# Side-chain preferences of a minibinder against bacterial Cu-Zn superoxide dismutase

The target is a bacterial Cu-Zn superoxide dismutase, an enzyme that converts superoxide into oxygen and hydrogen peroxide. The binding site consists mostly of loops, and the binder, a 68-residue helical miniprotein, meets it with helices 1 and 3.

Target sequence: MKYAVLGLIASVTATAALAATPTANLQINLKNSTGGSAGTVTLTEAPNGVLLRLEAKGLTPGWHGLHFHEKGDCSAAGFTSAGAHVHGKASVVHGLLNPNGNEAGDLPNLYVAADGTGTAELFSSYTSLSGAGARPALMDTDGSALVIHANPDDHKTQPIGGAGPRVACGVIPKG

Starting binder sequence: GYEELQEKFARAGKSGKNIPLPTIRELQRQFRALKAANPDDPIARHRIAEKLEDLKNAEKEALRRMRQ

Predicted complex (target, then binder):
């Protein structure tokens, strides 16, 4: 008498989200206050955030604050159409160095050399391009903007770290 | 509310011209009134503070232009 051993095949109903990942690598153009080019930024979806490769030009030398803004619209003078910083659901405190900092649009500063160029890689651990990991999606229904300010962000002072007026803006398109 | 004032601010810049000083000051007044109306809403108050900072910078620029 022979019985086949019951091989228990666990039906793993792991529903892998097979939806095509949105653009894993998105290049955007930066516009200065006169409408000319201020360079480019490449945004790459990472497992735990968004990697930025900045190649800025035509900016004043020194440190510049920069942030994600909530609307993908760089058309208004002073880039007012880009709206406020990207906030998480409960963002109320600005600053990467603030113990209570929770503003999703916060980024490290960009240094601009004497010739007006700034090249850097920066990382946002608070955002995603398309909503991965329940982080705010930059490519949401309104898109987002990357905005460079005139002055450094001190990463503590409310509401924007003393970063001052907006001098460059790039549109991150809606999803 | 906030979204309506933000749309008004965005429209003021879309003419391709600098925002006039009277328009800046009216927006400041409206955002300050909105902040005062929301004493227990820290999210709204933070967003309004960002707009008031933007308007302060716009005011400085408008005044600088008037001195030229």
């Amino acid at each position: 008498m022979k019985y086949a051993v019951l091989g228990l095949i666990a039906s793993v109903t792991a529903t892998a989200a097979l939806a095509a990942t949105p653009t894993a690598n998105l290049q955007i153009n930066l516009k200065n206050s006169t409408g000319g080019s201020a360079g480019t930024v490449t945004l790459t979806e990472a497992p735990n955030g968004v990697l930025l490769r900045l190649e800025a030009k035509g900016l004043t030398p020194g440190w510049h604050g920069l942030h994600f803004h909530e609307k993908g619209d760089c058309s208004a003078a002073g880039f007012t159409s880009a709206g406020a910083h990207v906030h998480g659901k409960a963002s109320v405190v600005h600053g990467l160095l603030n113990p209570n900092g929770n503003e999703a649009g916060d980024l490290p500063n960009l240094y601009v050399a004497a010739d007006g160029t700034g090249t850097a890689e920066l990382f946002s651990s608070y955002t995603s391009l398309s909503g991965a990991g329940a982080r705010p999606a930059l490519m949401d229904t309104d898109g987002s903007a990357l905005v460079i300010h005139a002055n450094p962000d001190d990463h503590k002072t409310q509401p924007i770290g003393g970063a001052g007026p907006r001098v460059a803006c790039g549109v991150i398109p809606k999803g | 509310g906030y979204e309506e004032l933000q749309e008004k601010f965005a429209r003021a810049g879309k003419s391709g011209k600098n925002i006039p000083l009277p328009t800046i000051r009216e927006l400041q007044r409206q955002f300050r009134a909105l902040k005062a109306a929301n004493p227990d809403d820290p999210i709204a108050r933070h967003r309004i503070a960002e707009k008031l900072e933007d308007l302060k910078n716009a005011e400085k620029e408008a005044l600088r232009r008037m001195r030229q």

Binder helix 1 lies along the target stretch from Glu70 to Ser81. Helix 3 crosses the loop from Gly83 to Val92 and reaches Glu103, Pro159, Ile160 and Gly164 to Arg166. Residues numbered above 68 always belong to the target, and all mutations are in the binder.

Every structure and binding outcome here is a computed prediction, with no measurement behind it. Each trial modifies the working design, meaning the best design up to that point, and is compared with it.

## Contacts along helices 1 and 3

In trial 1, E50R is predicted to make the binder much poorer than the working design. Binder Glu50, on helix 3, packs against target Ala84, His85 and Pro159 and hydrogen-bonds to His87 and the His85 backbone. It also lies near the like-charged Glu103, so reversing its charge might seem helpful. The arginine variant, however, has no reliable pose. Arginine may be too long for this space, and it cannot accept hydrogen bonds as glutamate does.

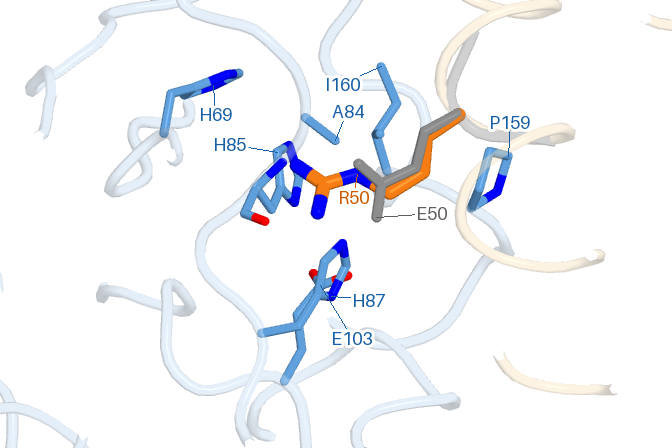
E50R overlaid on the earlier pose near target Ala84, His85, His87, Glu103 and Pro159, with the old side chain gray, the new one orange and target residues blue. Dashes in these pictures mark polar contacts in a single prediction; the text goes by what most predictions agree on, which may be fewer bonds.

In trial 2, predicted binding by the Y2A variant falls far behind that of the working design. Binder Tyr2, at the start of helix 1, only grazes target Glu70 and Ala84, yet with alanine the binder cannot be placed with confidence. Such light contacts do not account for so large a loss.

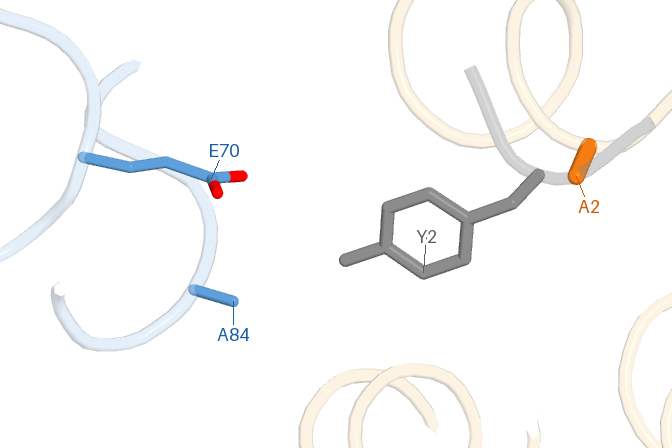
Y2A overlaid on the earlier pose near target Glu70 and Ala84.

In trial 3, the E53M variant loses predicted affinity. Binder Glu53, on helix 3, packs against target Ile160. Methionine might seem a natural partner for that nonpolar residue, but the variant's placement is uncertain, and the original contact does not explain the preference for glutamate.

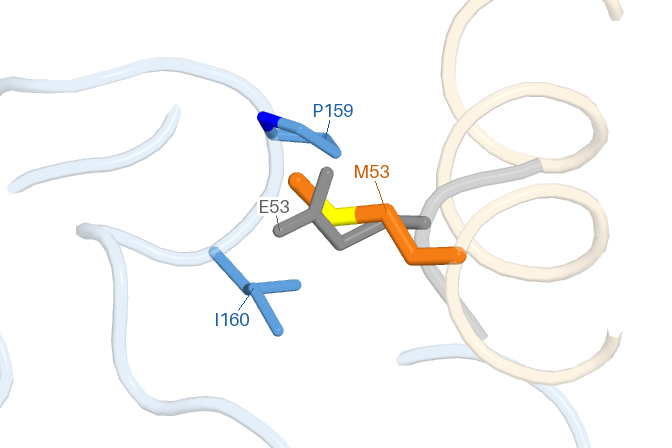
E53M with target Pro159 and Ile160.

Trial 4 pairs E7V with E50S and gives a large loss in computed affinity. Binder Glu7 only brushes target Lys71, whereas Glu50 is closely engaged with His85 and its neighbors. No dependable pose emerges. Serine may be too small to cover that surface, and valine is less suited to a helix than glutamate, but the two effects cannot be separated.

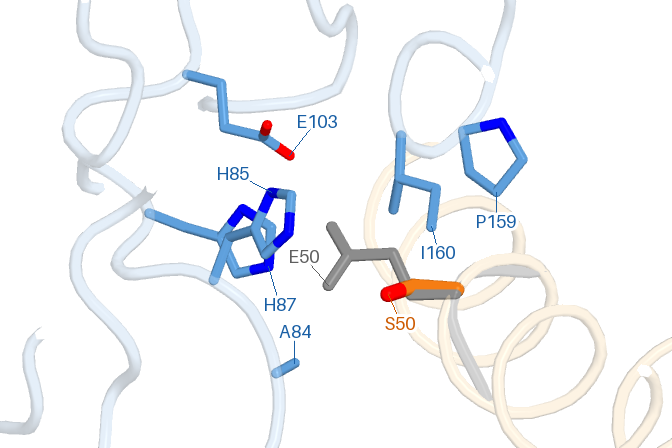
E50S overlaid on the earlier pose near target Ala84, His85, His87 and Pro159.

For A10S in trial 5, the predicted effect on binding is neutral. Binder Ala10 packs against Ser81, in a short helical stretch of the target, and serine does the same. The added hydroxyl seems to fit without finding a new partner. The starting sequence remains the working design.

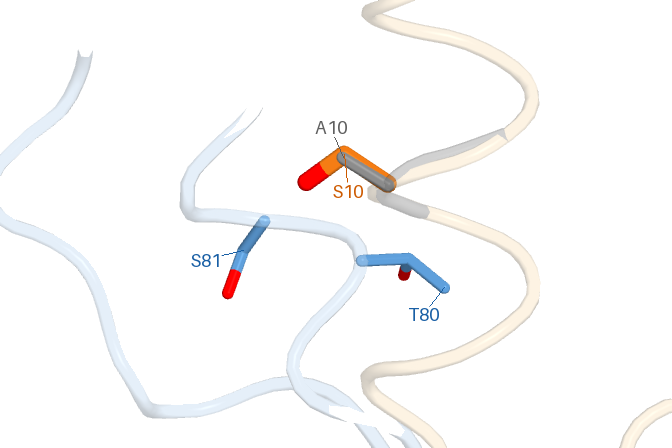
A10S with target Thr80 and Ser81.

In trial 6, Y2F and E7D together are expected to make the binder poorer than the working design. One removes a hydroxyl near target Glu70 and Ala84, and the other shortens an acidic side chain near Lys71. Both changes are conservative and both original contacts are faint, yet the variant lacks a trustworthy pose. Neither mutation can be singled out as the cause.

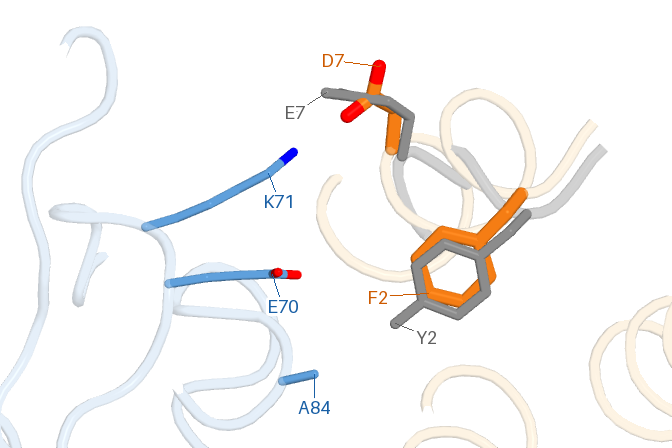
Y2F and E7D with target Glu70, Lys71 and Ala84.

In trial 7, modelled binding by the E53P variant trails that of the working design by a wide margin. The side chain resting on target Ile160 is replaced, and no clear binding mode is found. Proline lacks the backbone NH that a helix needs, so distortion of helix 3 may add to the cost of losing glutamate.

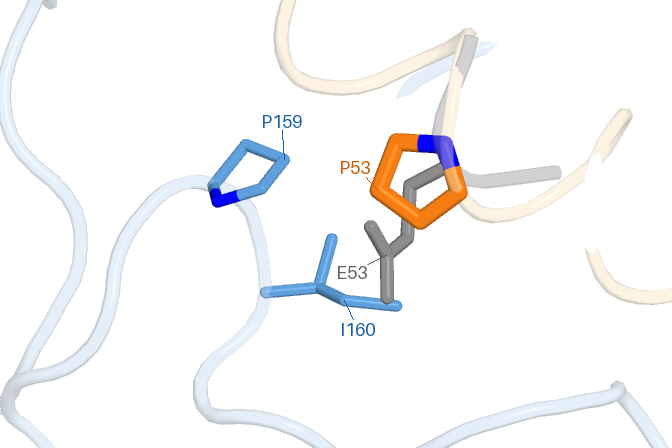
E53P overlaid on the earlier pose near target Pro159 and Ile160.

In trial 8, the K51Q variant gains predicted affinity. Binder Lys51, on helix 3, hydrogen-bonds to the backbone of target Gly83 and packs on Ala84, but it also brings a positive charge close to Arg166. Neutral glutamine touches these residues only lightly. Relief of the repulsion probably outweighs the contacts given up. K51Q enters the working design.

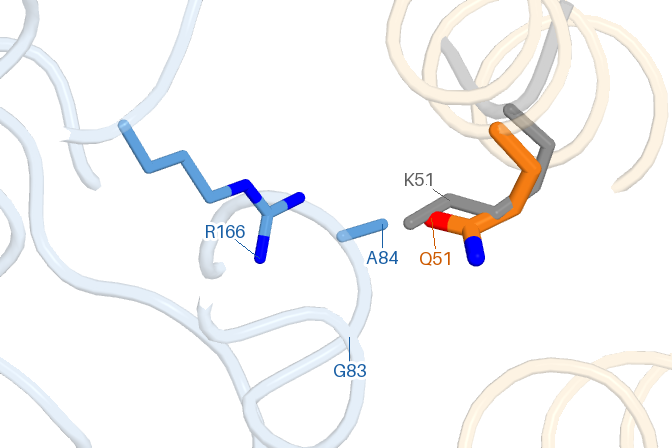
K51Q with target Gly83, Ala84 and Arg166.

Trial 9 tests A10G and shows a large drop in computed affinity. Glycine removes the side chain that meets target Ser81, and the complex is no longer modelled with confidence. Since serine is tolerated here, the position seems to need at least a small side chain, whether for packing or to keep helix 1 from becoming too flexible.

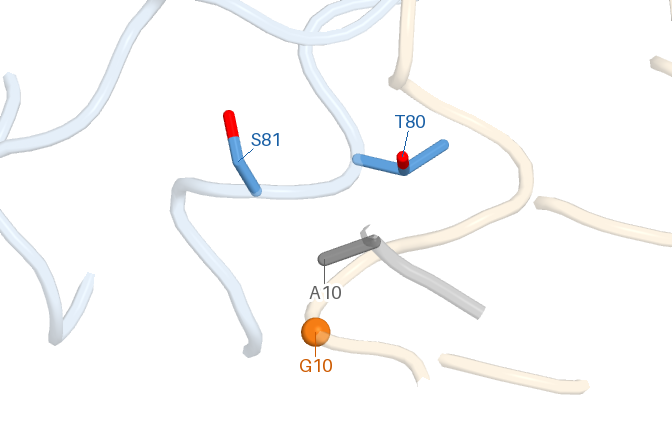
A10G overlaid on the earlier pose near target Thr80 and Ser81.

For H46Y in trial 10, the predicted effect on binding is negative. Binder His46, on helix 3, packs on target Val92 and Pro159 and hydrogen-bonds to Glu103. Tyrosine retains the Val92 contact, both packs on and hydrogen-bonds to His85 and Glu103, and is accompanied by a new hydrogen bond from binder Glu50 to His85. It no longer packs on Pro159, however, and the added interactions apparently do not compensate.

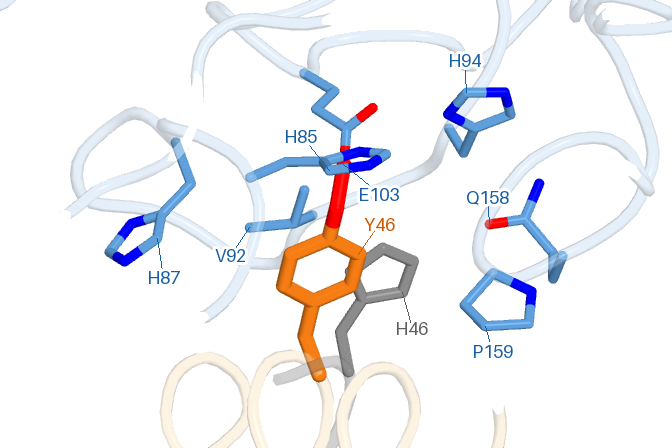
H46Y with target His85, Val92, Glu103 and Pro159.

## The start of helix 1 and the target loop at Glu70 and Lys71

In trial 11, E3S combined with Q6D is predicted to yield a far poorer binder than the working design. Binder Glu3 forms a salt bridge with target Lys71. Gln6 hydrogen-bonds to Lys71 and the Thr80 backbone and packs on Gly83. Serine has no charge, while aspartate is shorter than glutamine and lacks its hydrogen-bond donor. The variant has no reliable pose, and either mutation or both may be responsible.

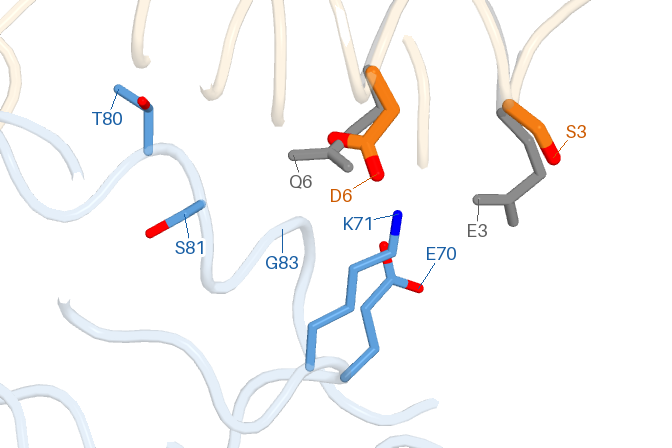
E3S and Q6D overlaid on the earlier pose near target Lys71, Thr80 and Gly83.

In trial 12, computed binding by the Y2N variant lags well behind that of the working design. In the current model, binder Tyr2 hydrogen-bonds to target Glu70. Asparagine can also donate a hydrogen bond but has much less reach, and the variant's position on the target is unresolved. Together with the alanine and phenylalanine variants, this suggests a preference for a large ring with a polar tip, although phenylalanine is tested only alongside E7D.

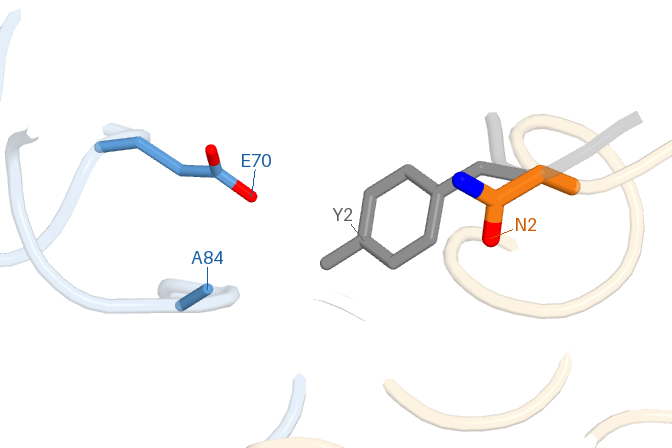
Y2N overlaid on the earlier pose near target Glu70 and Ala84.

## Packing around target Thr80, His85 and Pro159

In trial 13, the E50H variant loses modelled affinity. Histidine preserves the packing of binder Glu50 on target Ala84, His85, Pro159 and Ile160. It gives up the hydrogen bond to the His85 backbone and forms others with Glu103 and the Pro159 backbone, while binder His46 gains one to the Val92 backbone. These contacts look favorable and do not explain the loss, though a flat, polar ring may suit the space poorly.

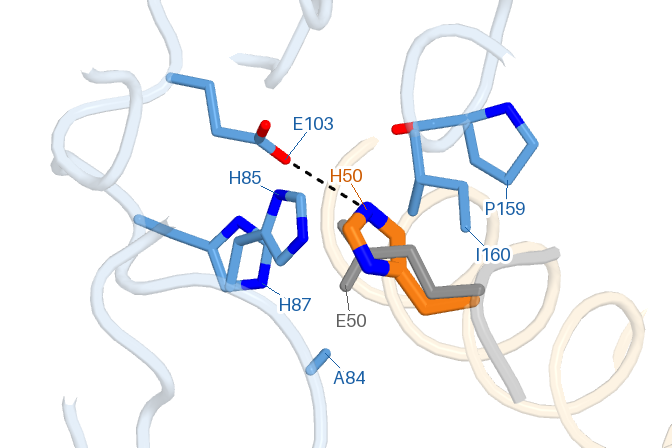
E50H with target Ala84, His85, Glu103, Pro159 and Ile160.

Trial 14 examines E53A and finds a steep fall in predicted affinity. Binder Glu53 packs on target Pro159 and Ile160 in the working design, and the alanine variant cannot be positioned reliably. Alanine favors helices, so lost reach is a likelier cause than a disturbed backbone. Methionine's smaller penalty fits that reading, while also indicating that length alone is insufficient.

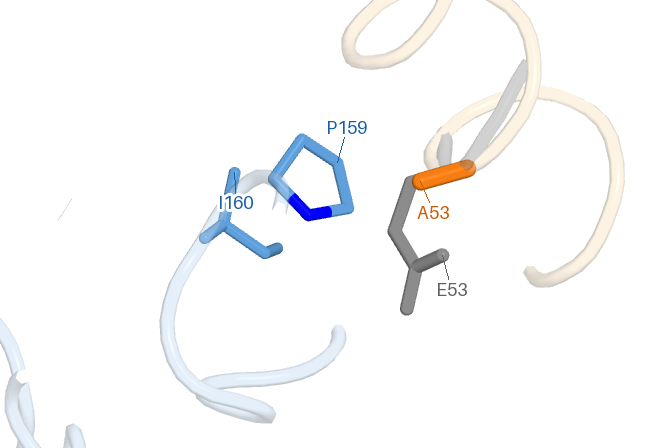
E53A overlaid on the earlier pose near target Pro159 and Ile160.

For F9L with I43L in trial 15, the predicted effect on binding is positive. Binder Leu9 packs on target Thr80, as phenylalanine does. At position 43, on helix 3, isoleucine packs on Ala90, whereas leucine meets His87 and Val92. Leucine may fit this loop better and is generally well suited to helices, but neither mutation is tested alone. Both join K51Q in the working design.

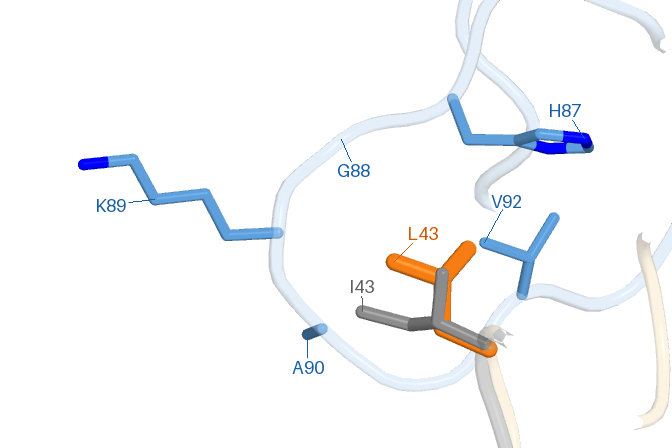
I43L with target His87, Ala90 and Val92.

In trial 16, E50I is predicted to make the binder better than the working design. Isoleucine forfeits glutamate's hydrogen bonds to target His87 and the His85 backbone, but packs on Ala84, His85, Pro159 and Ile160 without placing a negative charge beside Glu103. Nearby, binder Leu43 trades its Val92 contact for packing and a backbone hydrogen bond with Ala90, and His46 now packs on Glu103.

Removing the acid is unlikely to be the whole explanation, since the arginine, histidine and serine variants also remove it. The site appears to favor a compact, nonpolar side chain large enough to fill it. E50I is carried forward.

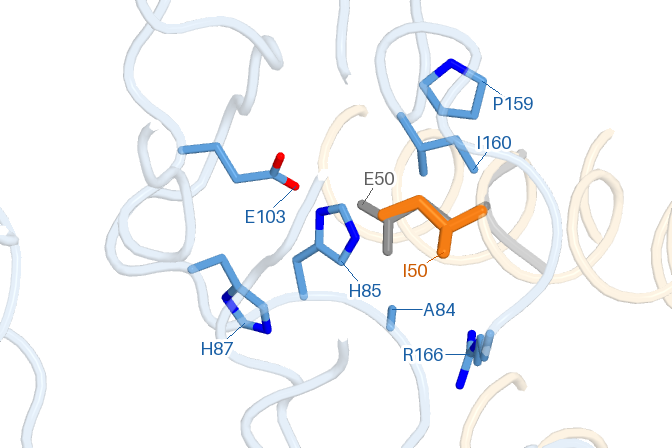
E50I with target Ala84, His85, Glu103, Pro159 and Ile160.

## The flanks of the helix 3 interface

In trial 17, predicted binding by the N57H variant resembles that of the working design. Histidine packs on target Gly164 and Pro165, just as binder Asn57 does. Elsewhere, binder Glu53 shifts from Ile160 to Pro159, and Lys14 loses its salt bridge with Asp73 and its packing on Ala76. These changes have no evident net effect, and Asn57 is retained.

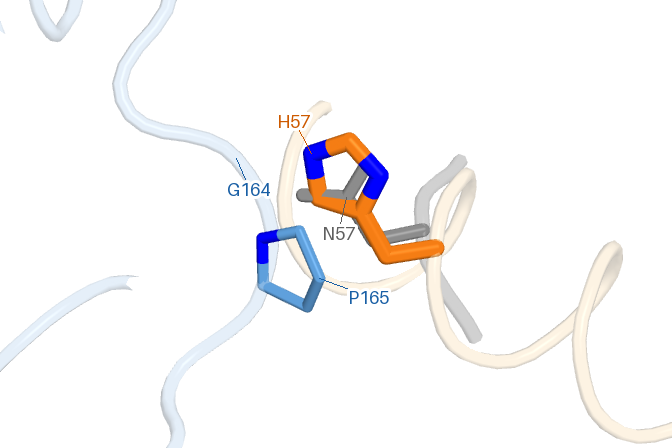
N57H with target Gly164 and Pro165.

In trial 18, the H46Y variant, now in the Leu43 and Ile50 background, loses computed affinity. Tyrosine keeps the packing on target Val92 and Glu103 and the hydrogen bond to Glu103. It exchanges Pro159 for His87, while binder Glu53 picks up a Pro159 contact. Position 46 thus leaves Pro159 in both tyrosine variants, suggesting that the smaller histidine ring fits better between Val92 and Pro159.

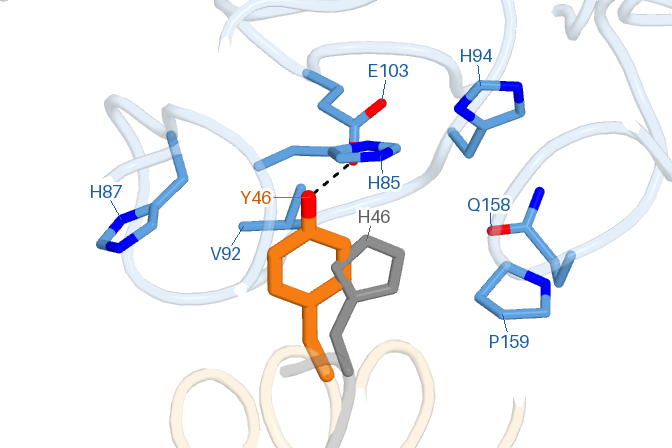
H46Y with target His87, Val92, Glu103 and Pro159.

## What the target favors

The best design overall comes from trial 16 and carries F9L, I43L, E50I and K51Q. It is predicted to bind far better than the starting design, and its interface is modelled with confidence.

Final binder sequence: GYEELQEKLARAGKSGKNIPLPTIRELQRQFRALKAANPDDPLARHRIAIQLEDLKNAEKEALRRMRQ

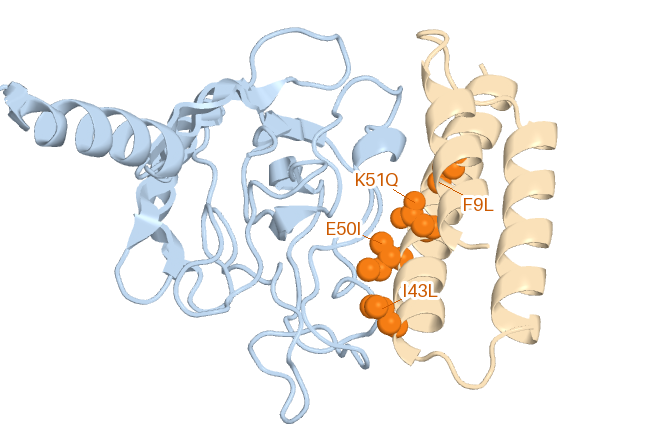
The final complex, with the target pale blue, the binder pale orange and side chains that differ from the start as orange spheres.

On helix 1, the predictions favor keeping polar side chains that reach the target's loop and backbone: binder Tyr2 to Glu70, Glu3 to Lys71 and Gln6 to Thr80, the latter two tested only together. Position 10 suits alanine or serine against target Ser81. Leucine at 9, on Thr80, is favored as a pair with leucine at 43, on His87 and Ala90.

On helix 3, they favor isoleucine at 50 against target Ala84, His85, Pro159 and Ile160, flanked by binder His46 at Glu103 and Glu53 on Ile160. Position 51 does better with neutral glutamine, which in the final model hydrogen-bonds to target Arg166, itself salt-bridged to binder Asp54. Position 57 accepts asparagine or histidine.

The predictions argue against small side chains at 2, glycine at 10, tyrosine at 46, arginine or histidine at 50, a positive charge at 51, and methionine, alanine or proline at 53. Across helix 3, a good fit and compatible charge appear to matter more than added hydrogen bonds.